Q: The target is an ATPase from a Clostridiales bacterium, possibly just one domain: MKVRKRNGSIQAFSIDKIRLTLECISDDLNQPLTGSDLSLLTEEIERKVIQTGKSIIDSAEIKKIVVEVLEKLGFKRIAKAYDEFDKSKY

The starting binder is a nanobody, numbered sequentially along its chain: QVQLQESGGGVVGPGGSLRLACAFSGRTSSVRLFAWFRQTPGEERDFVAAINRRRGTTSYGDFVEGRFTITRDNAKNTVNLQMNFLKPEDTADYYCAAGRFPLSPDQAEYWGQGTQVTVSS

A: All structures and outcomes here are computed predictions, and none is confirmed by experiment.

Q: Is binding lower or higher after the binder swaps S30R+L33T+N52Y+R55Y?

A: Far lower, by prediction. Binder Leu33 originally rests on target Leu20 and Cys24, while binder Asn52 and Arg55 bond to target Glu23 and Asp27, respectively. The variant has no reliable pose, so blame cannot be assigned. The start remains the working design.

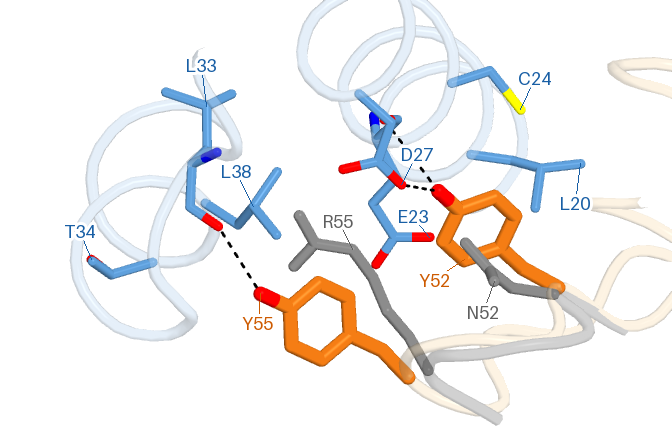
R55Y and N52Y near target Glu23 and Asp27, with old side chains gray, new ones orange and target residues blue. Dashes in these pictures mark polar contacts in a single prediction; the text counts only contacts that most of the models share.

Q: How does L33F+S59R+D106E alter the way the binder recognises the target?

A: Predicted recognition worsens sharply, and no dependable pose emerges. Binder Leu33 and Ser59 sit against target Leu20 and Asp16, respectively, so larger replacements may crowd that helix.

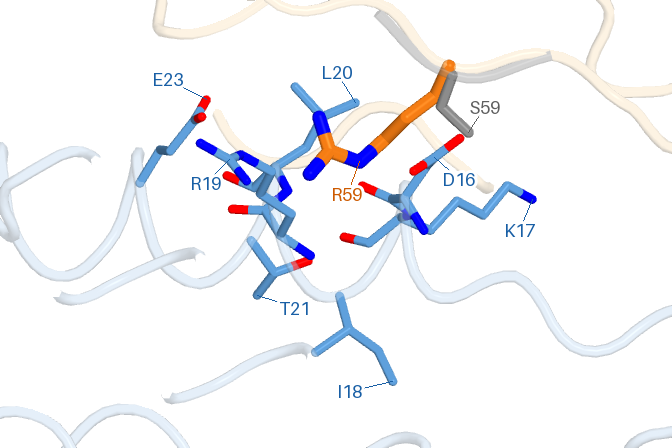
S59R laid onto the earlier design's pose, near target Asp16 and Lys17.

Q: Explain what R32N+R55V+L103Y does to binding.

A: It impairs predicted binding. Binder Asn32 and Val55 lack the arginines' salt bridges to target Asp28 and Asp27. Binder Tyr103 adds a hydrogen bond to the backbone of target Lys17, apparently too little to compensate.

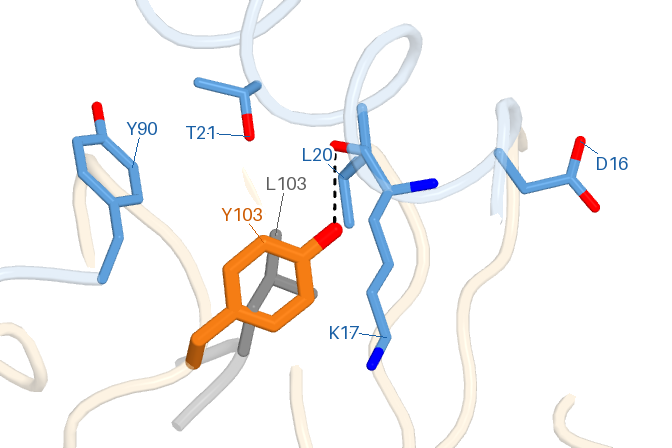
L103Y beside target Lys17 and Leu20.

Q: Is binding lower or higher after R55Y+T57S+F101Y+D106E?

A: Neither; it is predicted to be essentially the same, so the working design stays. Binder Tyr55 replaces the salt bridge to target Asp27 with a hydrogen bond, while binder Arg32 gains a bridge there. Binder Ser57 still bonds to target Glu23, and binder Tyr101 adds a bond to target Asp28. Keeping these acids partnered may explain the tolerance.

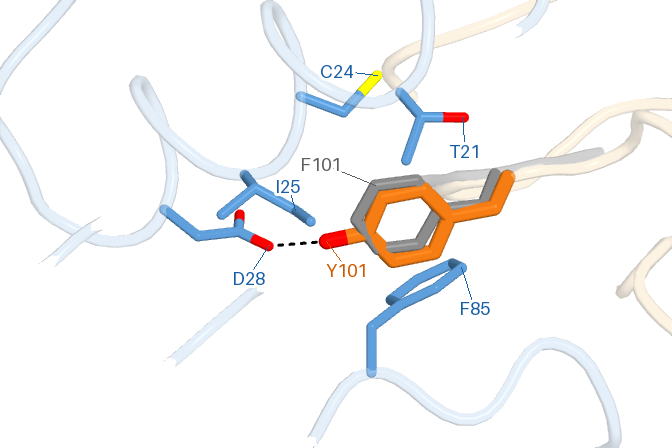
F101Y among target Cys24, Ile25, Asp28 and Phe85.

Q: How does L33F+R54K+T57N alter recognition?

A: Modelled recognition becomes much worse. Beforehand, binder Arg54 pairs with target Asp27, and binder Thr57 bonds to target Glu23. The new contacts are uncertain. Both designs containing L33F lack a reliable pose, which casts suspicion on the ring without isolating it.

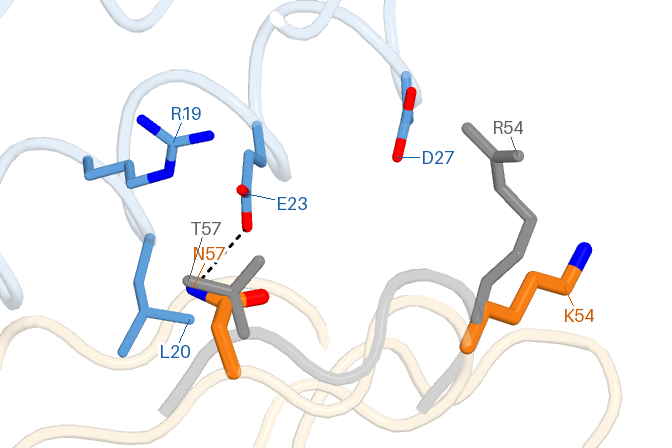
T57N and R54K near target Glu23 and Asp27.

Q: Explain what R32H+R55F does to binding.

A: It severely impairs predicted binding. Binder His32 offers target Asp28 a hydrogen bond in place of a salt bridge. Binder Phe55 lies against target Glu23 and Leu38 but abandons target Asp27, and binder Asn52 loses its bond to target Glu23. Nonpolar contact seems a poor substitute on this acidic surface.

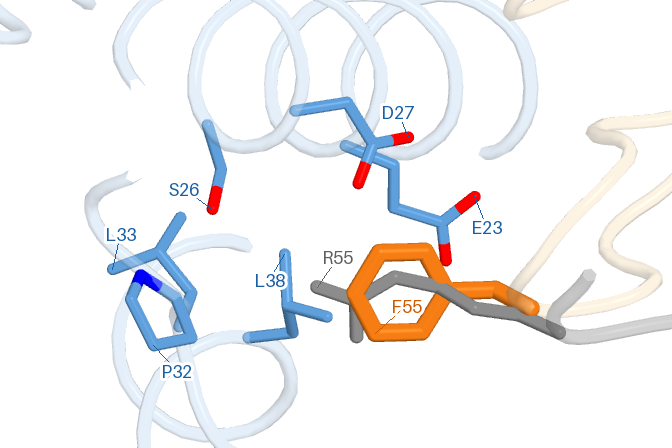
R55F near target Glu23, Asp27 and Leu38.

Q: Is binding lower or higher after A50F+D106Y?

A: Much lower, as computed. Binder Phe50 presses on target Leu20, which alanine only grazes, and binder position 106 loses a faint contact with target Tyr90. These contacts do not explain so large a drop.

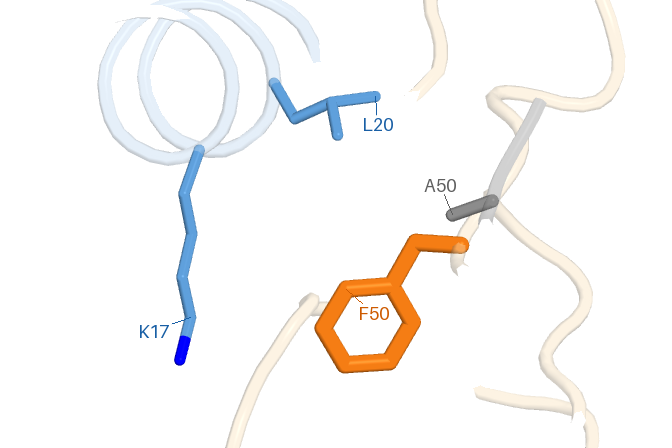
A50F beside target Lys17 and Leu20.

Q: How does R32K+Q107D alter recognition?

A: Predicted recognition improves, and this becomes the working design. Binder Lys32 keeps the salt bridge to target Asp28 but leaves target Cys24. Binder Asp107 brushes target Tyr90, whereas glutamine also brushes target Phe85. The charge pair survives, but the source of the gain is unclear.

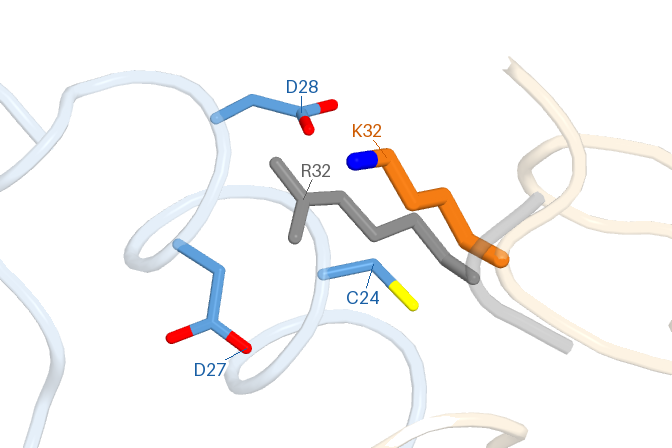
R32K near target Cys24 and Asp28.

Q: Explain what R54K+R55D+T57N+L103R does to binding.

A: It greatly impairs expected binding, leaving no trustworthy pose. Repulsion is plausible: binder Asp55 puts an acid where arginine pairs with target Asp27, and binder Arg103 puts a positive charge where leucine touches target Lys17 and Leu20.

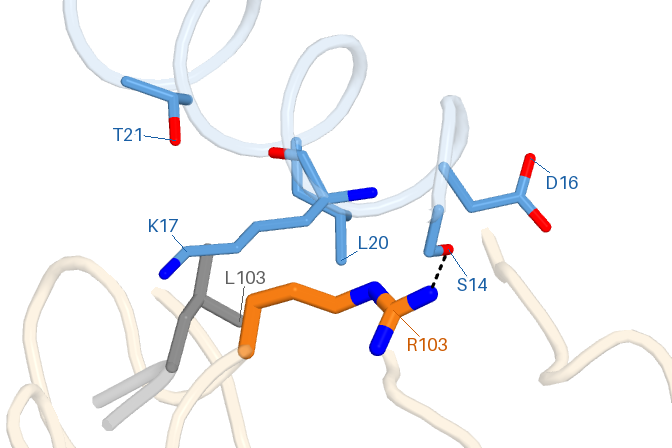
L103R near target Lys17 and Leu20.

Q: Is binding lower or higher after N52F+R55K+D106P?

A: Far lower in the prediction, with no dependable placement. Phenylalanine cannot reproduce binder Asn52's hydrogen bond to target Glu23, lysine offers fewer donors than binder Arg55, and proline may distort the binder's CDR3 loop. Any of these could contribute.

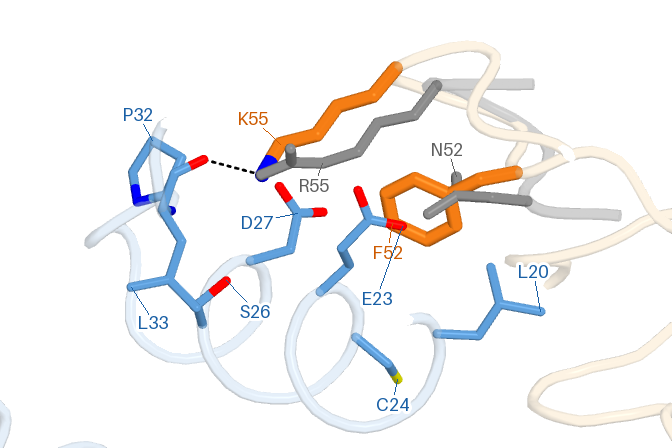
R55K and N52F near target Glu23 and Asp27.

Q: How does N52S+T57S+F101Y alter recognition?

A: Computed recognition worsens. Both binder serines keep hydrogen bonds to target Glu23, but threonine's packing against it disappears. Binder Tyr101 loses phenylalanine's contact with target Cys24 and this time makes no bond to target Asp28. Looser packing may be the cost.

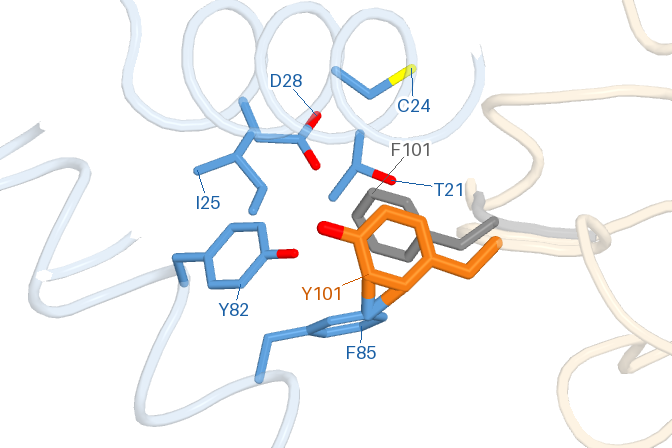
F101Y among target Thr21, Cys24, Ile25 and Phe85.

Q: Explain what K32N+L33I+T57K+D107F does to binding.

A: It strongly impairs predicted binding. Binder positions 32 and 54 lose their salt bridges to target Asp28 and Asp27. Binder Lys57 trades the hydrogen bond to target Glu23 for a bridge to target Asp16, but approaches the like-charged target Arg19. New packing by binder Phe107 around target Phe85 apparently cannot offset this.

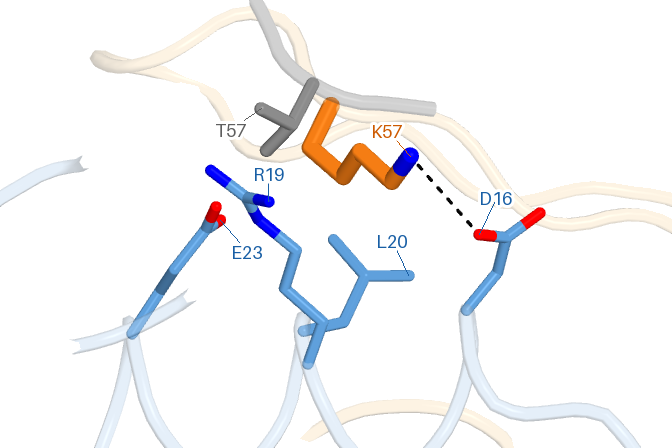
T57K near target Asp16, Arg19 and Glu23.

Q: Is binding lower or higher after S30R+T57S+R100N+P102V?

A: Higher, by prediction, and all four swaps join the working design. Binder Asn100 hydrogen-bonds to target Asp28, which the arginine hardly reaches, and binder Ser57 preserves the bond to target Glu23. Binder positions 30 and 102 make no lasting contact before or after. The new bond may help, though some contacts elsewhere disappear and no swap is isolated.

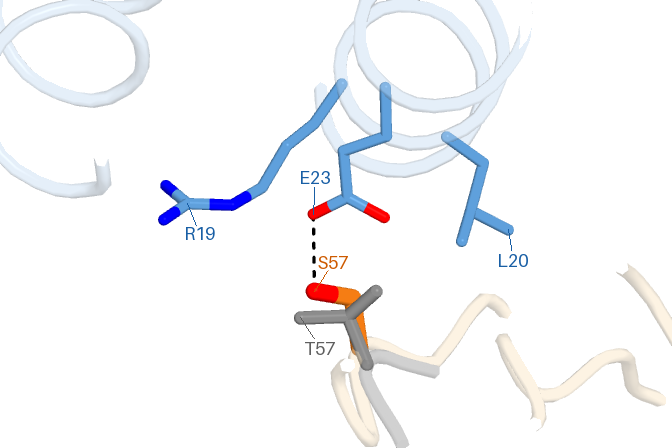
T57S near target Arg19, Leu20 and Glu23.

Q: How does F101E+L103W alter recognition?

A: Predicted recognition worsens. Binder Glu101 still touches target Phe85 but loses the ring's contacts with target Thr21 and Cys24, and binder Asn100 releases target Asp28. Binder Trp103 meets target Lys17 and Leu20, as leucine does. An acid probably suits the largely nonpolar patch around binder position 101 poorly.

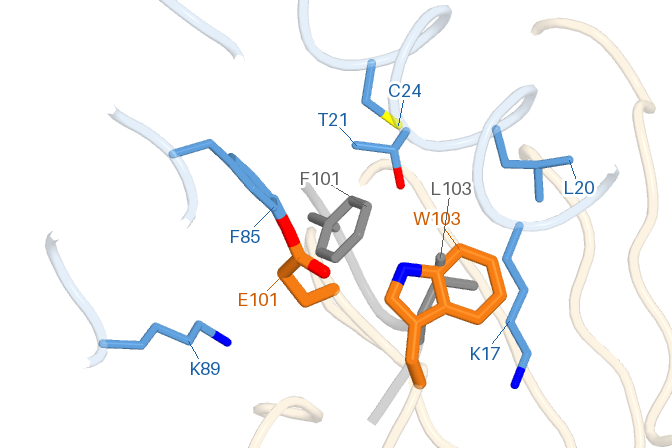
F101E and L103W near target Lys17, Leu20, Cys24 and Phe85.

Q: Explain what L33I+R53W+R54S does to binding.

A: It enhances modelled binding, and the working design takes all three swaps. Binder Ile33 keeps the contact with target Cys24, while binder Trp53 and Ser54 make no persistent contact, so Arg54's bridge to target Asp27 appears dispensable. Binder Asp62 gains a bond to the backbone of target Ala12, and binder Asn100 loses its bond to target Asp28. The contacts do not clearly explain the gain.

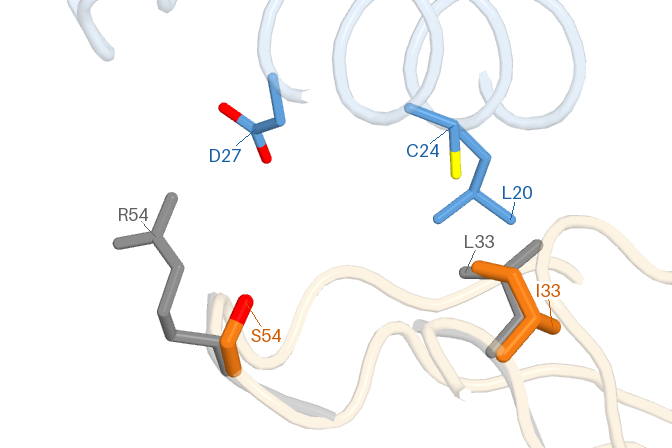
L33I and R54S near target Leu20, Cys24 and Asp27.

Q: Is binding lower or higher after R55K+F101V?

A: Lower, as predicted. Binder Lys55 retains the bridge to target Asp27 but lacks arginine's bond to the backbone of target Leu33. The smaller binder Val101 no longer reaches target Lys87, and binder Asp107 loses hold of target Lys87 and Ser88. Either swap could be responsible.

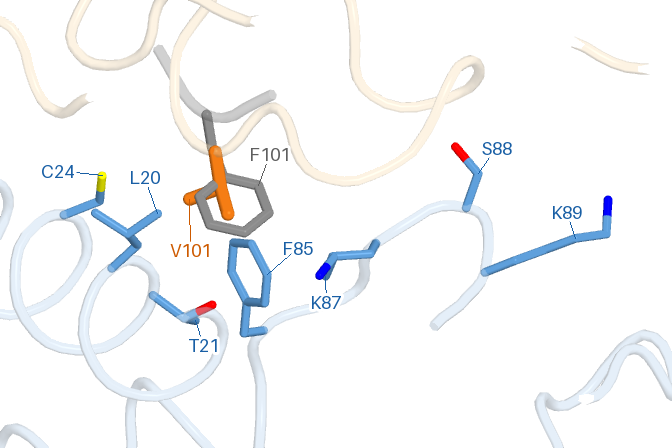
F101V among target Thr21, Cys24, Phe85 and Lys87.

Q: Which design is best overall?

A: The one carrying S30R+R32K+L33I+R53W+R54S+T57S+R100N+P102V+Q107D. It is predicted to bind far better than the start, with a confidently modelled interface.

Its sequence is: QVQLQESGGGVVGPGGSLRLACAFSGRTSRVKIFAWFRQTPGEERDFVAAINWSRGSTSYGDFVEGRFTITRDNAKNTVNLQMNFLKPEDTADYYCAAGNFVLSPDDAEYWGQGTQVTVSS

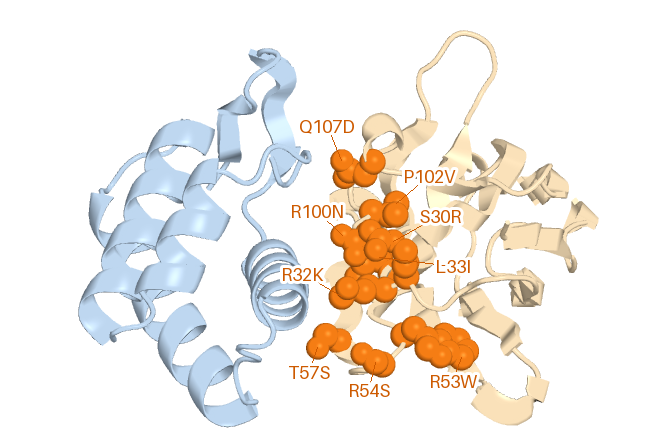
The whole final complex, with the target pale blue, the binder pale orange and side chains that differ from the start as orange spheres.

Q: What does this target want from a binder?

A: The predictions favor partners for the acids along one target helix. Target Glu23 takes hydrogen bonds from the small polar binder residues Asn52 and Ser57. Target Asp27 pairs with binder Arg55, which also bonds to a neighbouring loop's backbone, and target Asp28 pairs with binder Lys32.

They also favor nonpolar packing alongside: leucine or isoleucine at binder position 33 against target Cys24, binder Phe101 across target Thr21, Cys24 and Phe85, and binder Phe47 and Leu103 against target Lys17. At the edges, binder Asp62 and Asp107 bond to the target's backbone.

They disfavor leaving target Asp27 or Asp28 without a partner, adding aromatic bulk at binder positions 33, 50 or 52, placing like charges together, and removing the ring at binder position 101. Since every design combines swaps, these preferences remain inferences.